# A helical minibinder against ribosomal silencing factor RsfS

The target is ribosomal silencing factor RsfS from Clostridia: MESNQNLAEEIGRLIDSKKGDDIVILDLRGISSVADYFVIASGNSDRQVVAIADHVEDELAKHGIYSKYKDGMKTGRWVVIDYHDILVHIFHKEERDYYNLERLWNDAKKIVLTVDSKGSIHYN

The starting binder has 64 residues: SEELKDELRRLLGYKYIKVLKEVMKIIREILEENGDEEAVEKVDKIARKYEKFFDEIAKAIEKL

The site on RsfS spans strands bearing Tyr69, Asp71, Trp78 and Val80, a helical region bearing Tyr98, Tyr99, Arg103 and Leu104, and loops around Ser33, His84 and Trp105. The binder's first helix crosses the strands and the helical region, while its second reaches toward target Trp105 and Ser33. All structures and binding changes here are computed predictions, unconfirmed by measurement.

Each mutant derives from the working design, the best binder so far, and is compared with it.

## p.Lys21Arg

Binder Lys21, in the first helix, forms a salt bridge with target Asp71, lies against Trp78 and hydrogen-bonds to that residue's backbone. When binding is modelled for p.Lys21Arg, the result is a loss. No reliable pose emerges; arginine keeps the charge, but its broader tip may fit less comfortably.

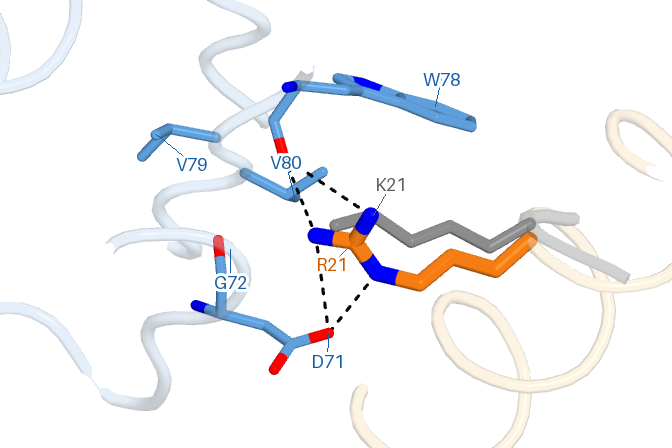
Close-up of p.Lys21Arg with target Asp71 and Trp78, showing the old side chain in gray, the new in orange and target residues in blue. Only one of the repeated predictions is pictured each time, with dashes for its possible hydrogen bonds; the description keeps to bonds found in a majority of the models.

## p.Tyr14Lys

Binder Tyr14, in the first helix, rests against target Tyr69. The mutation is predicted to be favorable for binding and enters the working design. Lysine keeps the contact, perhaps because its methylenes and positive charge suit an aromatic face. Farther along, binder Arg28 exchanges its salt bridge with target Glu95 for a hydrogen bond to the Tyr98 backbone.

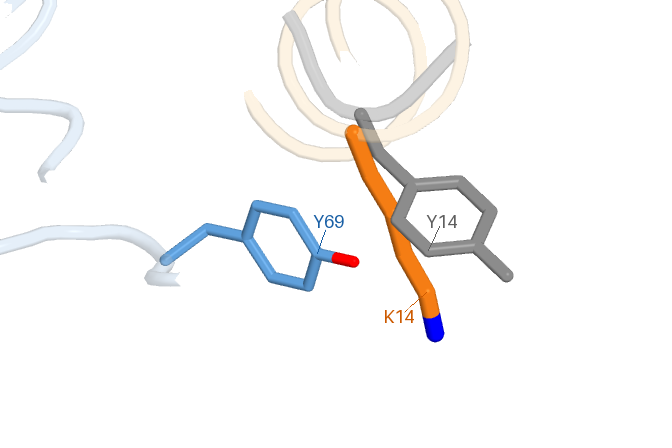
Close-up of p.Tyr14Lys with target Tyr69.

## p.Met24Leu

Binder Met24, in the first helix, nestles among target Trp78, Tyr99, Leu101 and Leu104. For p.Met24Leu, modelling gives severely impaired binding. The pose is uncertain, but this hydrophobic cluster may need methionine's flexible reach, which branched leucine lacks.

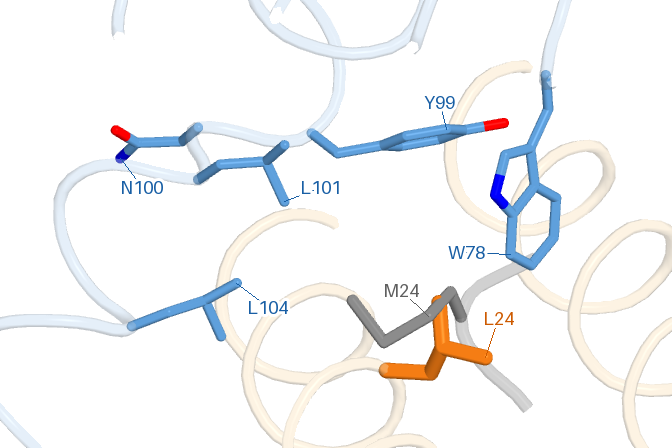
Close-up of p.Met24Leu with target Trp78, Tyr99, Leu101 and Leu104.

## p.Lys21Ser + p.Arg28Ile

Binder Lys21 engages target Asp71 and Trp78, while binder Arg28, two turns along, lies against target Tyr98 and bonds to its backbone. Under these mutations, predicted binding is much worse. No dependable complex results. Neither replacement is likely to reproduce the long polar contacts, though their effects cannot be separated.

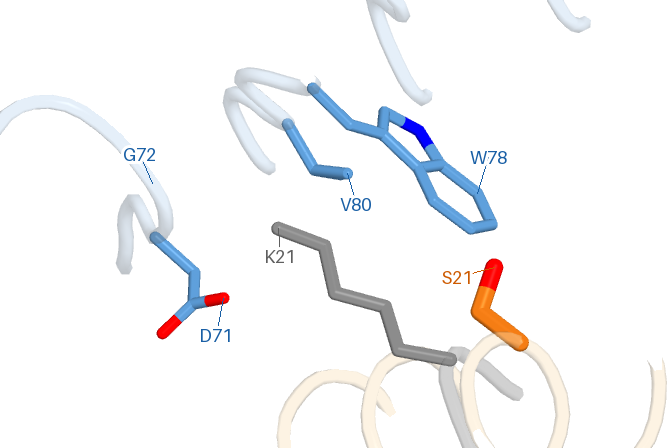
Close-up of p.Lys21Ser, overlaid on the earlier design's pose, with target Asp71 and Trp78.

## p.Val40Ile

Binder Val40, in the second helix, only grazes target Arg103. Applied to this binder, p.Val40Ile is predicted to be highly detrimental. The mutant cannot be placed reliably, and so marginal a contact does not explain the loss.

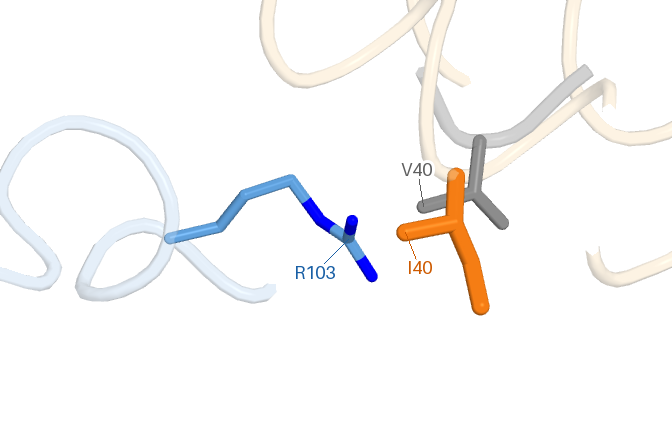
Close-up of p.Val40Ile, overlaid on the earlier design's pose, with target Arg103.

## p.Leu31Val

Binder Leu31, late in the first helix, lightly brushes target Arg103. Carrying p.Leu31Val, the design is expected to bind far more weakly. Its placement is unresolved; valine's shorter reach or lower helix propensity could be responsible.

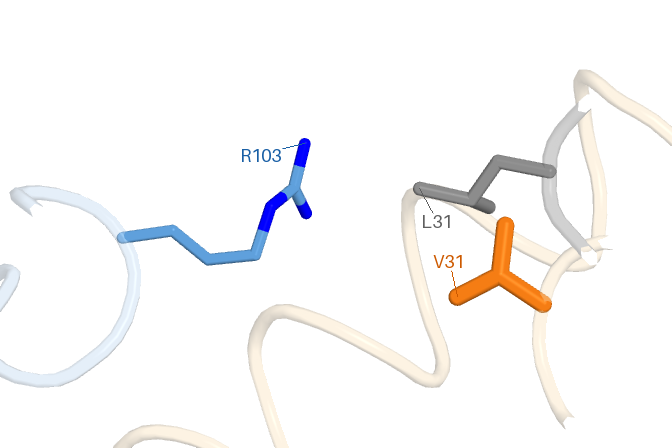
Close-up of p.Leu31Val, overlaid on the earlier design's pose, with target Arg103.

## p.Lys14Ile

Binder Lys14 lies against target Tyr69. Computed binding for p.Lys14Ile shows a large loss relative to the working design. No trustworthy pose is found. Beta-branched isoleucine may be unable to meet the ring as both lysine and tyrosine do.

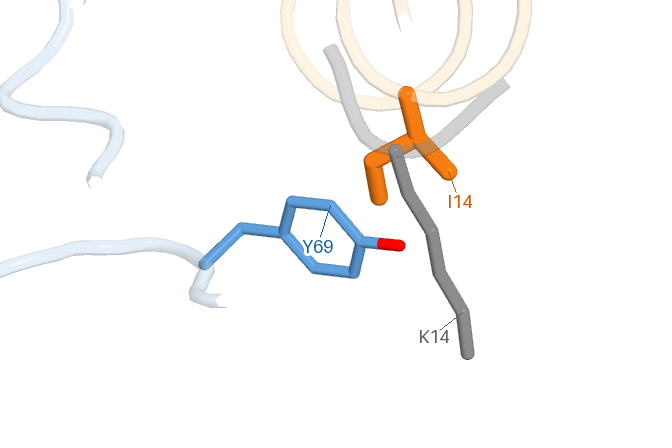
Close-up of p.Lys14Ile with target Tyr69.

## p.Lys21His

Binder Lys21 links target Asp71 with the Trp78 backbone. Histidine here is predicted to be strongly unfavorable for binding. The complex is poorly defined, but a shorter, mostly neutral ring probably cannot replace lysine's charged tip.

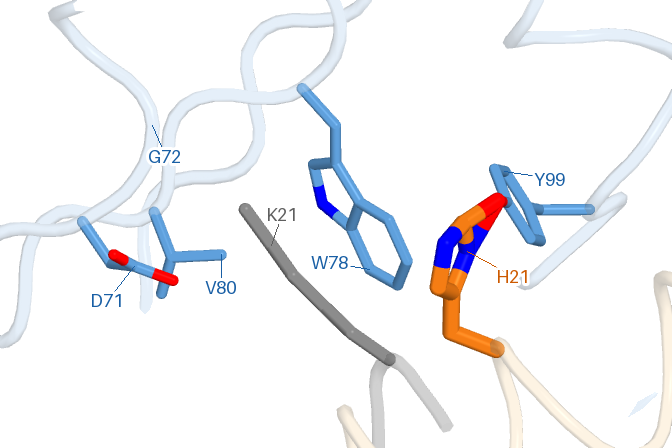
Close-up of p.Lys21His with target Asp71 and Trp78.

## p.Arg9Asn + p.Glu32Tyr

Toward opposite ends of the binder's first helix, Arg9 touches target His84 and Glu32 touches target Tyr98. The prediction for this pair is greatly impaired binding. Without a credible pose or the matching single mutants, the loss cannot be assigned to either mutation.

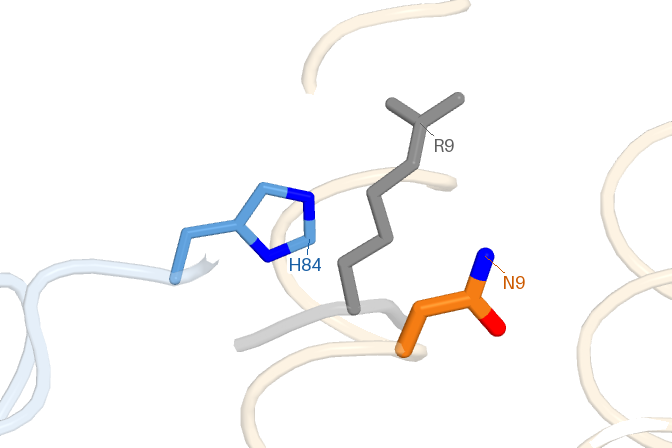
Close-up of p.Arg9Asn, overlaid on the earlier design's pose, with target His84.

## p.Glu32Ala

Binder Glu32 leans on target Tyr98. Under p.Glu32Ala, modelled binding is essentially unaffected, and the working design keeps glutamate. Alanine scarcely reaches the ring, and binder Arg28 loses its bond to the target Tyr98 backbone, suggesting that both interactions are dispensable.

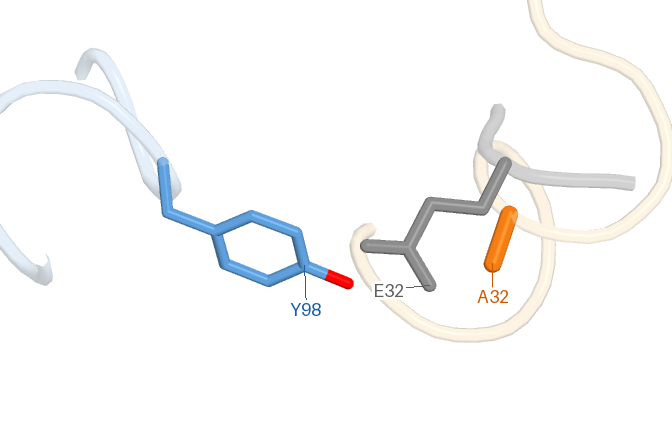
Close-up of p.Glu32Ala with target Tyr98.

## p.Gly13Val

Binder Gly13, in the first helix, makes only glancing contact with target Asp82. Valine here is predicted to be beneficial for binding and is carried forward. It packs against target Asp82 and Leu87, plausibly filling space that glycine leaves empty. Binder Arg10 also gains contact with target Lys68.

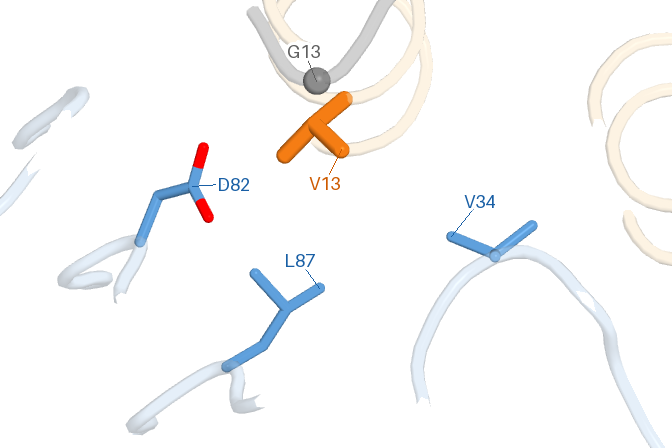
Close-up of p.Gly13Val with target Val34, Asp82 and Leu87.

## p.Arg28Tyr + p.Asp55Phe

Binder Arg28 now pairs with target Glu95 and touches Tyr98; binder Asp55, in the second helix, hydrogen-bonds to the target Ser33 backbone. Carrying both mutations, the binder is expected to be weaker than the working design. Its Tyr28 meets target Tyr98 and Tyr99, and its Phe55 meets target Ser32 and Ser33. The added packing apparently fails to repay the lost polar bonds, though neither mutation is isolated.

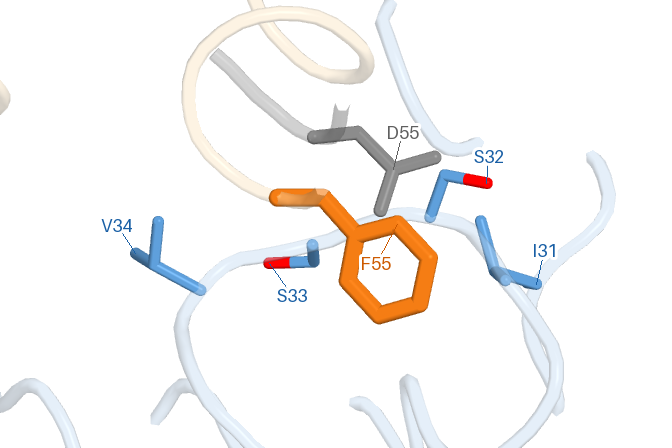
Close-up of p.Asp55Phe with target Ser32 and Ser33.

## p.Ile17Phe

Binder Ile17, in the first helix, sits on target Val80. When p.Ile17Phe is examined, the result is a large predicted loss of binding. The ring reaches target Phe38, Trp78, Val80, Leu87 and His89, but binder Tyr16 loses target Val34 and Phe38, and binder Val13 loses target Asp82. The bulkier residue seems to gain contacts at its neighbors' expense.

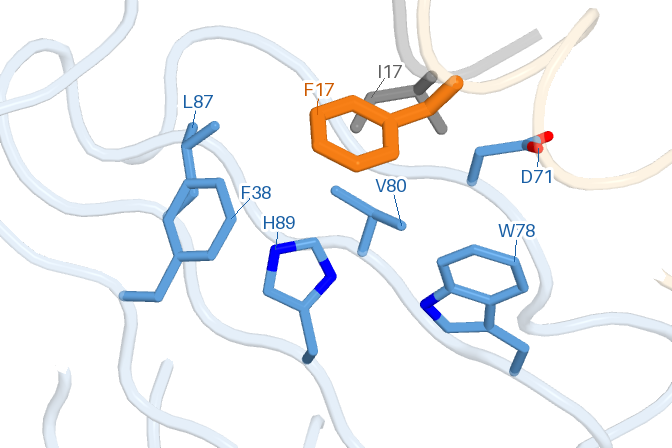
Close-up of p.Ile17Phe with target Phe38, Trp78, Val80, Leu87 and His89.

## p.Leu31Glu + p.Glu51Arg

Binder Leu31 now touches target Tyr98, and binder Glu51, in the second helix, rests on target Trp105. The pair is computed to be favorable for binding, and both mutations join the working design. Binder Glu31 forms a salt bridge with target Arg103, replacing the one from binder Asp44. Binder Arg51 stays on target Trp105, bonds to the Leu104 backbone and pairs with Asp107. Better charge matching is a likely reason, but neither mutation can be credited alone.

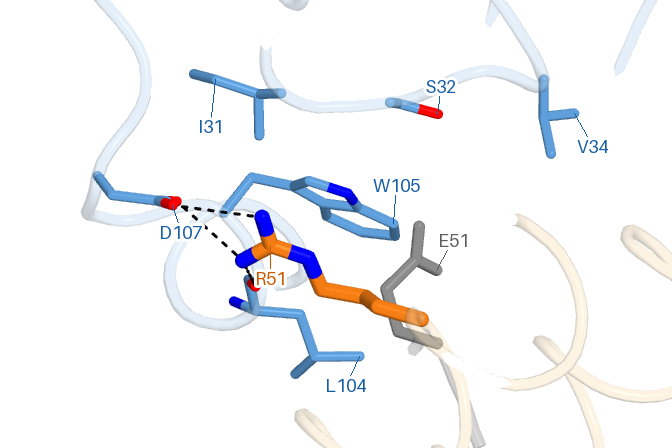
Close-up of p.Glu51Arg with target Leu104, Trp105 and Asp107.

## p.Tyr16Phe + p.Lys21Arg

In the binder's first helix, Tyr16 contacts target Val34, Phe38 and Leu87, while Lys21 holds target Asp71 and Trp78. Modelling indicates sharply impaired binding for this mutant. Arg21 preserves lysine's contacts, but Phe16 shifts to target Trp105. That shift may add to the cost already predicted for arginine alone in an earlier design.

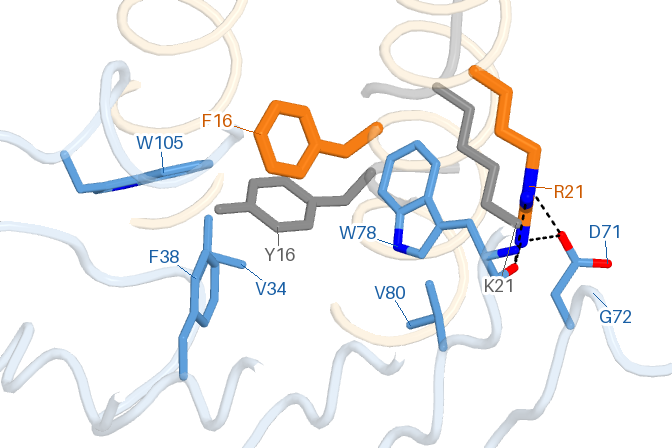
Close-up of p.Tyr16Phe + p.Lys21Arg with target Val34, Phe38, Asp71, Trp78 and Trp105.

## p.Ala47Tyr + p.Lys59Ser

In the binder's second helix, Ala47 just reaches target Leu104, and Lys59 lies against target Ser33. Under these mutations, computed binding is far worse. Tyr47 packs against target Leu104 and Trp105, and Ser59 hydrogen-bonds to target Ser33, but binder Tyr50 and Ala58 lose target Trp105 and Val34, respectively. The new ring may displace Tyr50, although either mutation could be responsible.

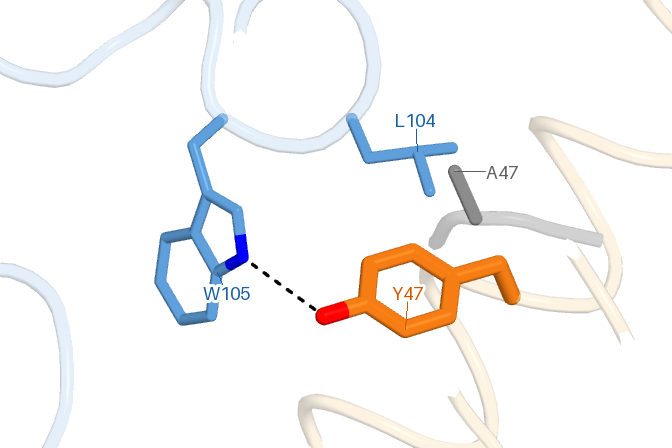
Close-up of p.Ala47Tyr with target Leu104 and Trp105.

## p.Tyr50Leu + p.Glu62Thr

Also in the binder's second helix, Tyr50 rests on target Trp105, and Glu62 skims target Ser33. Together, the mutations are predicted to be very detrimental to binding. Neither new residue keeps a consistent target contact, and binder Tyr16 loses target Phe38 and Leu87. Lost aromatic packing is a plausible cause, though it is not tested alone.

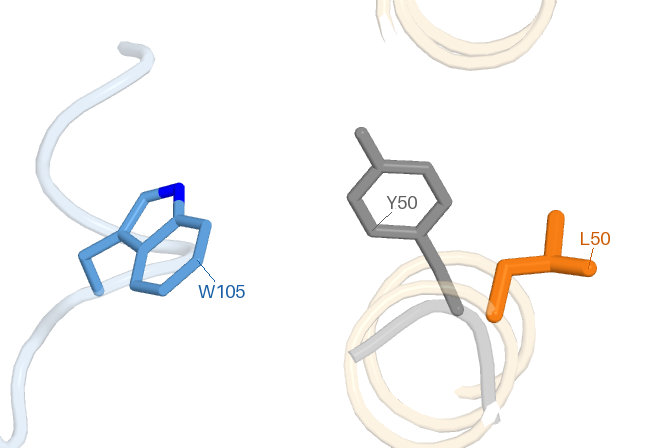
Close-up of p.Tyr50Leu with target Trp105.

## The final design and what RsfS favors

The best design carries p.Gly13Val + p.Tyr14Lys + p.Leu31Glu + p.Glu51Arg. It has a confidently modelled interface and is predicted to bind far better than the starting binder.

Its sequence is: SEELKDELRRLLVKKYIKVLKEVMKIIREIEEENGDEEAVEKVDKIARKYRKFFDEIAKAIEKL

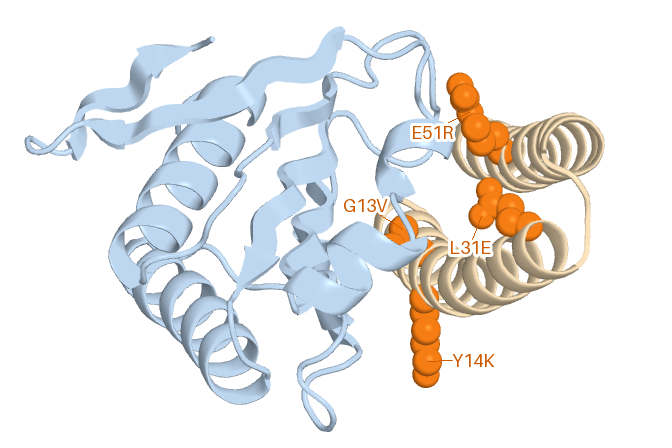
The whole final complex, with the target pale blue, the binder pale orange and side chains that differ from the start as orange spheres.

The predictions favor a closely fitted first helix. At binder position 21 they prefer lysine, reaching target Asp71 and Trp78, over arginine or histidine. Around it they favor flexible methionine at 24, moderately sized isoleucine at 17, valine over glycine at 13, and lysine at 14 against target Tyr69. Position 32 tolerates alanine.

Evidence from paired mutations is less specific, but it favors complementary charges: glutamate at binder position 31 for target Arg103, and arginine at 51 for target Asp107. It also supports keeping the binder's aromatic Tyr16 and Tyr50 and its polar Arg9, Arg28 and Asp55.

The predictions disfavor the beta-branched replacements tried at binder positions 14 and 31, isoleucine at 40, and added aromatic bulk at 17 and possibly 47. On this surface, they favor side chains that fill a gap or meet an opposite charge while leaving their neighbors' packing in place.